Antibody recognition of the co-chaperonin GroES

The target is GroES, the partner of the chaperonin GroEL, with this sequence: MAAISINVSTVKPLGDRVFVKVSPAEEKTAGGILLPDNAKEKPQIGEVVQVGPGKRNDDGTYSPVEVKVGDKVLYSKYAGTDIKLGGDDYVLLTEKDILASVA

The starting binder is an antibody Fv: VH: EVQLQQSGAELVKPGSSVKISCKTSGDTSDYYDMNWVKQSHGKSLEWIGNILPYFGITRYNQKFKGKATLTVDKSSSTAYIQLNSLTSEDSAVYYCAREVRFFSSSGRYAMAYWGQGTTLTVSS VL: DIVMTQSPASLSASVGDTVTITCRASEFINNYVTWYQQKQGGSPQLLVYAASNLADAVPSRFSGSGSGTQFSLKINRLQPEDFGTYYCQHEGYSSEAFGGGTKLEIK

In silico complex, binder last:
Amino acid sequence: MAAISINVSTVKPLGDRVFVKVSPAEEKTAGGILLPDNAKEKPQIGEVVQVGPGKRNDDGTYSPVEVKVGDKVLYSKYAGTDIKLGGDDYVLLTEKDILASVA
Amino acid sequence: EVQLQQSGAELVKPGSSVKISCKTSGDTSDYYDMNWVKQSHGKSLEWIGNILPYFGITRYNQKFKGKATLTVDKSSSTAYIQLNSLTSEDSAVYYCAREVRFFSSSGRYAMAYWGQGTTLTVSS
Amino acid sequence: DIVMTQSPASLSASVGDTVTITCRASEFINNYVTWYQQKQGGSPQLLVYAASNLADAVPSRFSGSGSGTQFSLKINRLQPEDFGTYYCQHEGYSSEAFGGGTKLEIK
Repeated sequence: MAAISINVSTVKPLGDRVFVKVSPAEEKTAGGILLPDNAKEKPQIGEVVQVGPGKRNDDGTYSPVEVKVGDKVLYSKYAGTDIKLGGDDYVLLTEKDILASVA
Repeated sequence: EVQLQQSGAELVKPGSSVKISCKTSGDTSDYYDMNWVKQSHGKSLEWIGNILPYFGITRYNQKFKGKATLTVDKSSSTAYIQLNSLTSEDSAVYYCAREVRFFSSSGRYAMAYWGQGTTLTVSS
Repeated sequence: DIVMTQSPASLSASVGDTVTITCRASEFINNYVTWYQQKQGGSPQLLVYAASNLADAVPSRFSGSGSGTQFSLKINRLQPEDFGTYYCQHEGYSSEAFGGGTKLEIK
């Protein structure tokens, strides 16, 4: 199958899915996120580039995801589905895969 | 192009401490784990722990809790392991190894870049 | 904790031979196995990730296979530069495990 040139801005995650770039632009900030010694999740960092509308409620409204485009997020290292677009690497996550965010 | 350069060999006495450095050149991304691995003479590789440099988040093999402390200096792209209360059982080669994520597969990580190793000898 | 059992512990072979090294996981780990090569006096180097994908610049005479609990590294047409020690590794949510290693000696 030949590759299609798809702009990341045209990708619309469904539901509570979040589209994350694995190697975000360098930003040197001192984060203060502490994980317990016995934490079972290995964390990884990425940058949110698209968000879905959230979980659909019974009345047809949406409960929006709690992250927004531009956020740096800690996510479950082995979660998600890898997607390559335009030479860049992304992971498609669900909100539950996101452990924390830094605005 | 990524290279990890470790500090030189150490000969120390029992009961002392040592700090081994691992400097990254080339792509110095803070977004991949830096791992530390022990290799005792004639033996297999043992994972000590890792650090996610962006936030300084550490995880340790339970065997090495209290023995090893992992830190990073992001401004110099240098990771450190400090080993305390040294005994002859701590004599080994210590490696730093940085992971990358591979995206043409199931999104797995592997230690793609390794330092040259630092030999620690603890002798009385 | 997941244990990776590697066999054989050592292996002697001649240049031109085909050799197979195996690694068994103590429980199902999908294809989450990495292979490393360590030449005498050197650092480990990545050979294979995700059980079957060759790392950059690794010769095609190397191949990895397996899934679940059984994994293999195959070296075809063994060359003098291939001797050394080979390690399998699993990295998962709560485990980091290396196999015991296979020392490959050239006759």

The site combines strands and loops of the target. A loop running through Gly31, Gly32, Ile33 and Leu35 lies near the nonpolar strand residues Pro43, Ile45, Leu74 and Val102. Elsewhere the surface is more polar, with Lys40, Glu41, Lys42, Tyr75, Lys77, Tyr78 and Asp82. Numbering is sequential along each chain and follows no antibody convention. All structures and outcomes here are computed, and none has been checked by experiment. Each step modifies the current lead, the best design so far, and is judged against it.

Step 1 makes the heavy-chain substitution F55Y in CDR-H2, and the predicted effect is negative. The ring gains a hydroxyl, but neither the starting design nor the variant can be placed reliably on GroES, so contacts offer no explanation.

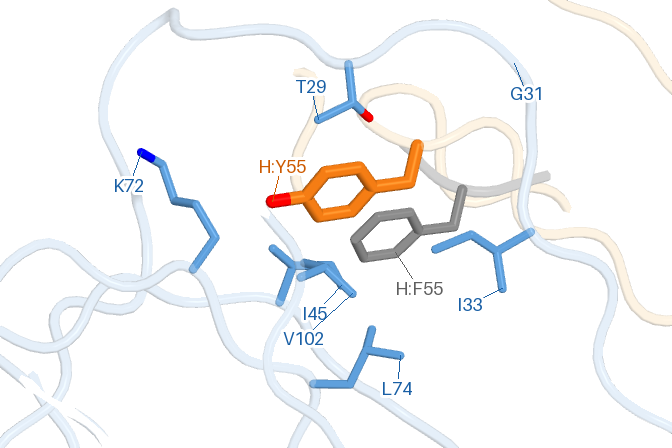
Heavy-chain F55Y, with the old side chain in gray, the new one in orange, and target residues including Ile33, Ile45 and Leu74 in blue. Dashes in these pictures mark polar contacts in a single prediction; the description keeps to bonds found in a majority of the models.

Step 2 combines heavy-chain Y31W in CDR-H1 with heavy-chain F103Y in CDR-H3, and the pair is predicted to be damaging. Both enlarge an aromatic side chain. The binding geometry remains uncertain, and the loss cannot be assigned to either alone.

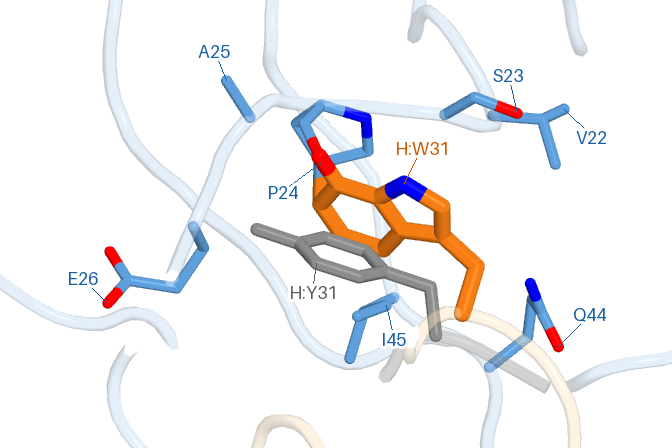
Heavy-chain Y31W with target Val22, Ser23, Pro24 and Ile45.

In step 3, light-chain S95R in CDR-L3 has a negative predicted effect. A small polar residue becomes long and cationic, again without a dependable structure to interpret. The starting design remains the current lead.

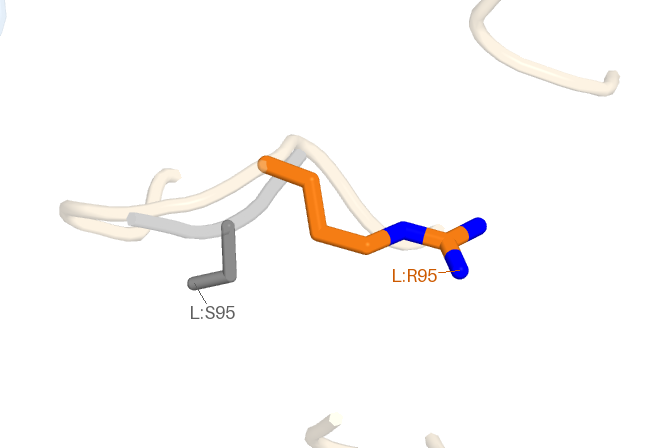
Light-chain S95R, with no target residue close enough to be drawn.

Step 4 pairs heavy-chain S105G in CDR-H3 with light-chain Y93S in CDR-L3, and is predicted to be advantageous. A defined complex now emerges, in which heavy-chain Gly105 hydrogen-bonds to target Asp82 and light-chain Ser93 to target Lys42, each backbone to backbone. Smaller side chains may let the main chains approach, although the contributions cannot be separated. Both substitutions enter the current lead.

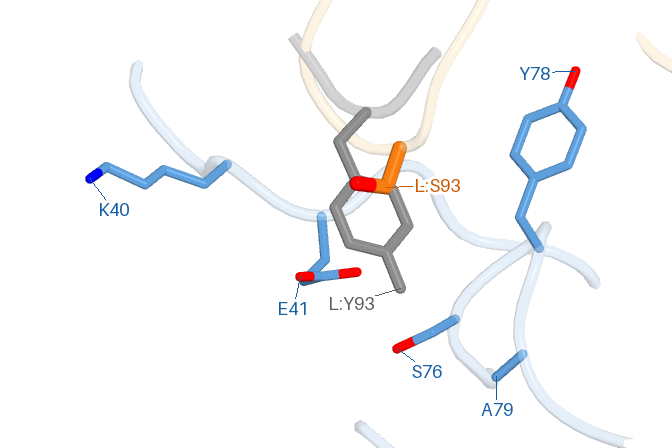
Light-chain Y93S with target Lys40, Glu41 and Tyr78.

Step 5 applies heavy-chain F55Y to this new background, where it is predicted to be damaging. Phe55 rests against target Gly32, Ile33, Ile45, Leu74 and Val102, whereas with tyrosine the complex is no longer well defined. A plausible inference is that this nonpolar patch offers the hydroxyl nothing in exchange for the water it would lose. Phenylalanine stays.

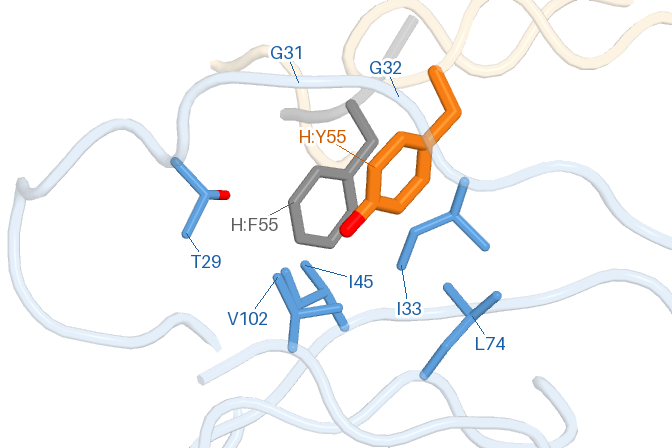
Heavy-chain F55Y with target Gly32, Ile33, Ile45, Leu74 and Val102.

For step 6, light-chain S94F in CDR-L3, the predicted effect is positive. Serine only grazes target Lys40, while phenylalanine lies against Lys40 and Glu41, perhaps using the hydrocarbon portions of these charged residues. The heavy chain also adjusts: its Tyr54 meets target Pro24 and hydrogen-bonds to the Ala25 backbone, and its Phe55 gives up target Leu74 while forming a main-chain hydrogen bond with Ile33. The benefit may therefore be partly indirect. The substitution is kept.

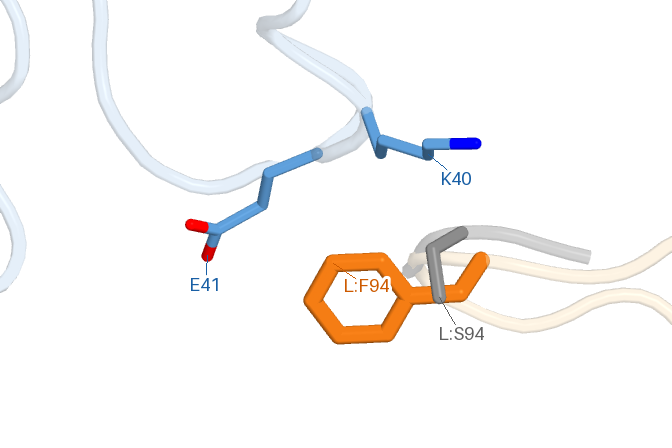
Light-chain S94F with target Lys40 and Glu41.

Step 7, heavy-chain Y109H in CDR-H3, is predicted to be damaging. Either ring contacts target Lys77 and Tyr78, so the immediate partners do not explain the difference. Heavy-chain Gly105, however, loses its backbone bond to target Asp82. That may outweigh the new contacts of heavy-chain Phe55 with target Leu74 and of heavy-chain Arg101 with the target Lys77 backbone. Tyrosine is retained.

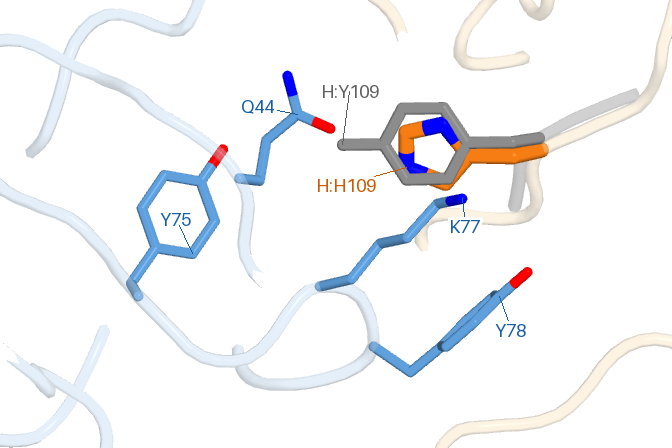
Heavy-chain Y109H with target Gln44, Tyr75, Lys77 and Tyr78.

Step 8 introduces heavy-chain G56Y in CDR-H2, with a positive predicted effect. Glycine has no persistent contact, but tyrosine reaches target Gly31 and Gly32. Glycines leave their peptide backbone exposed, a flat surface that probably suits an aromatic ring. The other contacts are undisturbed, and Tyr56 joins the current lead.

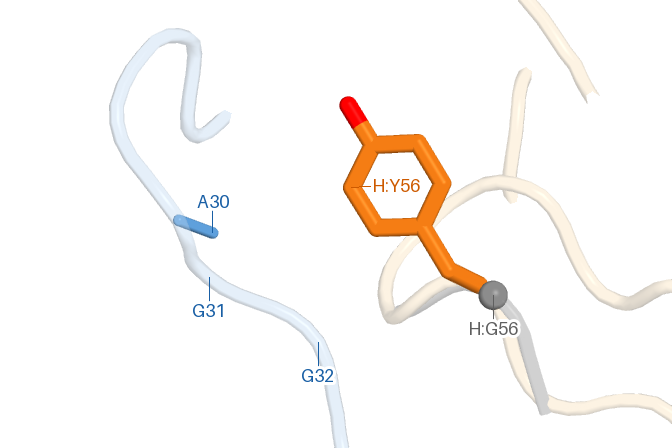
Heavy-chain G56Y with target Ala30, Gly31 and Gly32.

In step 9, heavy-chain F55L is predicted to be severely damaging. Leucine keeps target Ile33 and Val102 and adds Leu74, but loses Ala30, Ile45 and the main-chain bond to Ile33. Nearby, heavy-chain Leu52 leaves target Ile45, and heavy-chain Tyr54 releases target Pro24 and Ala25. New contacts from heavy-chain Tyr31 and light-chain Glu91 do not compensate. CDR-H2 appears to sit differently, suggesting that hydrophobicity alone is insufficient here. The variant is discarded.

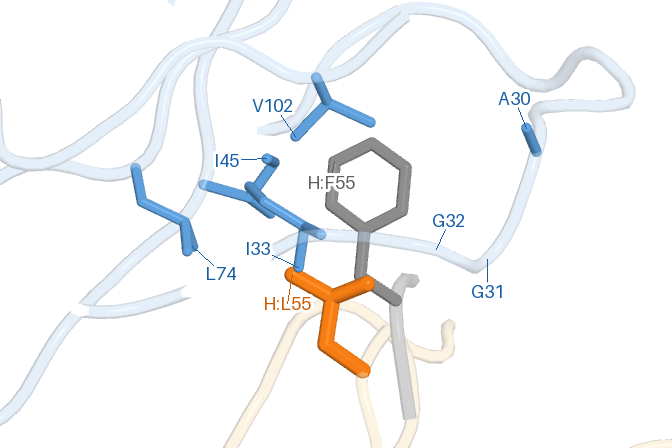
Heavy-chain F55L with target Ala30, Ile33, Ile45, Leu74 and Val102.

Step 10 makes heavy-chain I57Y, also in CDR-H2, and the predicted effect is strongly negative. Isoleucine fits among target Ile33, Leu35, Pro43 and Leu74, of which tyrosine retains only Leu35 and Pro43. Heavy-chain Leu52 and Tyr54 suffer the same losses as in step 9, despite gains by heavy-chain Tyr31 and Arg59. The longer ring probably displaces the loop from a space suited to a compact, branched side chain. Isoleucine stays.

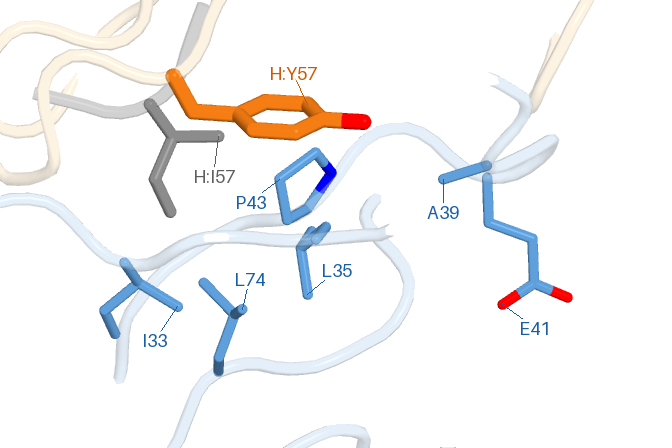
Heavy-chain I57Y with target Ile33, Leu35, Pro43 and Leu74.

Step 11, light-chain G92V in CDR-L3, is predicted to be tolerated. Both residues hydrogen-bond to target Lys42 through their backbone, which may explain why the side chain matters little. Heavy-chain Ser106 gains a backbone bond to target Asp82, while light-chain Phe94 loses target Glu41. The current lead is unchanged.

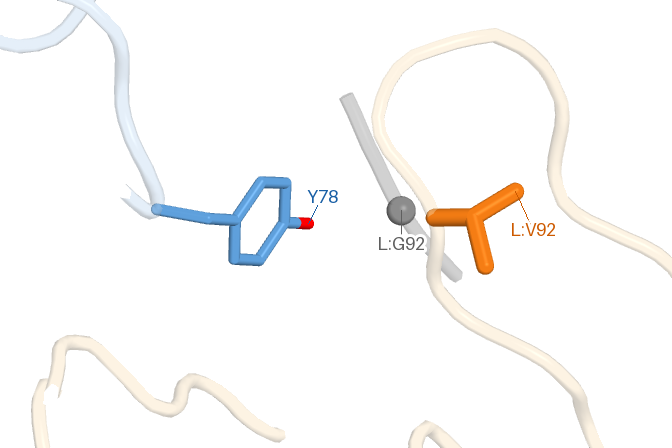
Light-chain G92V with target Tyr78.

For step 12, heavy-chain F55T, the predicted effect is neutral. Threonine gives up target Ala30 and Val102 but preserves Ile33, Ile45 and the main-chain bond to Ile33. Heavy-chain Lys74 loses its bond to target Glu27, while heavy-chain Arg59 and light-chain Glu91 gain target Lys40 and Tyr78, respectively. Set beside leucine and tyrosine, this suggests that keeping the loop seated matters more at position 55 than size or aromaticity. With no net gain, phenylalanine remains.

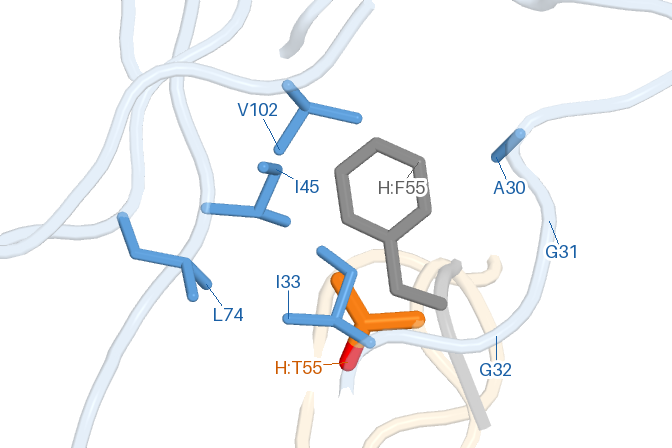
Heavy-chain F55T with target Ala30, Ile33, Ile45 and Val102.

Step 13 introduces light-chain Y32R in CDR-L1, which is predicted to be advantageous. The tyrosine only brushes target Tyr78, whereas arginine settles against it, as a flexible cationic side chain often does with an aromatic ring. Heavy-chain Arg101 also gains a hydrogen bond to target Tyr75. These gains seem to outweigh the lost contacts of light-chain Phe94 with target Glu41 and of light-chain Ser95 with target Lys42. Arg32 is carried forward.

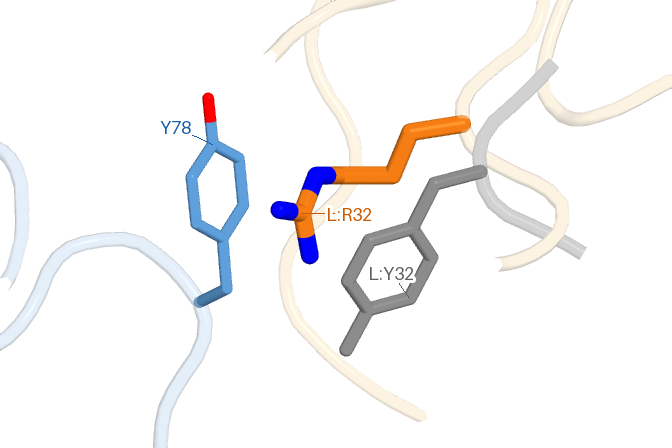
Light-chain Y32R with target Tyr78.

In step 14, heavy-chain S106Q in CDR-H3 is predicted to be tolerated. Its hydrogen bond to target Asp82 comes from the backbone and survives the exchange, which probably accounts for the indifference. Heavy-chain Phe55 loses contact with target Lys72 at no evident cost. The current lead keeps serine.

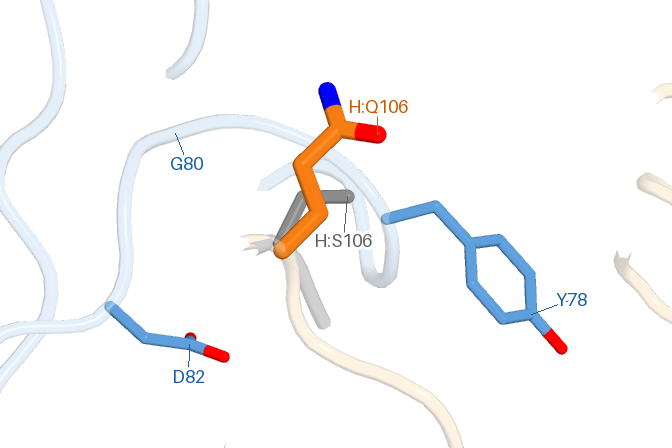
Heavy-chain S106Q with target Tyr78, Gly80 and Asp82.

Step 15, light-chain S93T in CDR-L3, has a neutral predicted effect. In the current lead, Ser93 only skims target Lys40, Glu41 and Lys42. Threonine rests on Glu41 and restores the main-chain bond to Lys42, and light-chain Phe94 regains target Glu41. The contacts do not explain why no benefit follows, and the substitution is not adopted.

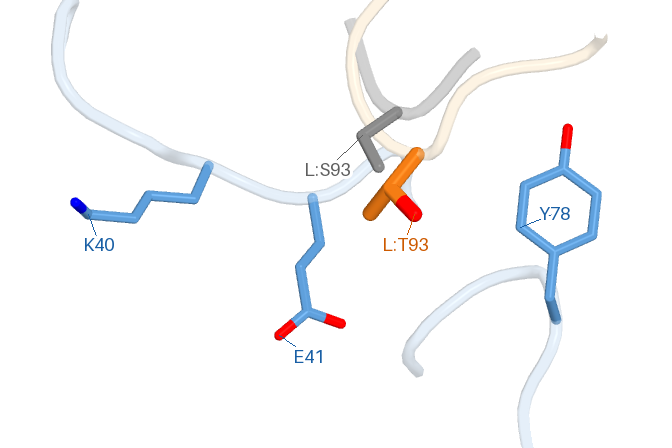
Light-chain S93T with target Lys40, Glu41 and Tyr78.

Step 16 makes heavy-chain R101Q in CDR-H3, and is predicted to be severely damaging. Arginine lies against target Val22, hydrogen-bonds to Tyr75 and forms a salt bridge with Asp82. Glutamine, shorter and uncharged, manages only a hydrogen bond to Asp82. Both charge and reach are likely to matter, and arginine is retained.

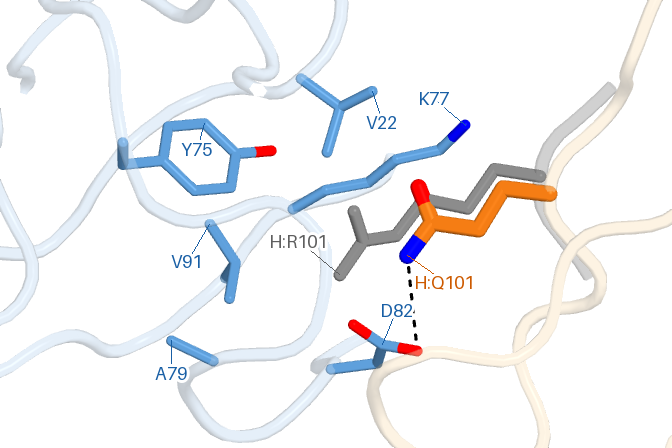
Heavy-chain R101Q with target Val22, Tyr75 and Asp82.

The best design overall is the one from step 13, carrying heavy-chain G56Y and S105G with light-chain Y32R, Y93S and S94F. It is predicted to be far better than the start, although confidence in its modelled interface is only moderate.

Its sequence is: VH: EVQLQQSGAELVKPGSSVKISCKTSGDTSDYYDMNWVKQSHGKSLEWIGNILPYFYITRYNQKFKGKATLTVDKSSSTAYIQLNSLTSEDSAVYYCAREVRFFSGSGRYAMAYWGQGTTLTVSS VL: DIVMTQSPASLSASVGDTVTITCRASEFINNRVTWYQQKQGGSPQLLVYAASNLADAVPSRFSGSGSGTQFSLKINRLQPEDFGTYYCQHEGSFSEAFGGGTKLEIK

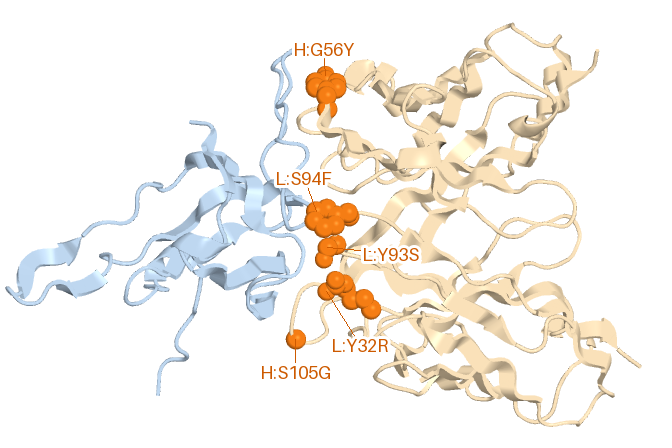
The whole final complex, with the target in pale blue, the binder in pale orange and side chains that differ from the start as orange spheres.

Against GroES, the predictions favor a CDR-H2 seated closely on the nonpolar patch around target Ile33 and Ile45. On the heavy chain, this means a branched aliphatic residue such as isoleucine at 57, phenylalanine or threonine at 55 to preserve the main-chain bond to target Ile33, and tyrosine at 56 over the target's glycines. Heavy-chain Leu52, Tyr54 and Tyr31 extend this surface from target Ile45 toward Pro24.

On the polar side, the predictions favor complementary charges. Heavy-chain Arg101 pairs with target Asp82, and the model also shows heavy-chain Asp33 and Glu99 meeting target Lys77 and light-chain Glu96 meeting target Lys42, although no step varies these acidic residues. Heavy-chain Tyr109 and light-chain Arg32 suit target Tyr78, and light-chain Phe94 adds contact along the target loop, at Ala39 in the final model. Small residues at heavy-chain 105 and light-chain 93 are favored as a pair, while heavy-chain 106 and light-chain 92, which bond through their backbones, allow some latitude.

The predictions argue most strongly against leucine at heavy-chain 55, tyrosine at heavy-chain 57 and glutamine in place of heavy-chain Arg101, and also against tyrosine at heavy-chain 55 and histidine at heavy-chain 109. Even a conservative-looking substitution is best avoided when it costs neighbouring residues their modelled hold on the target.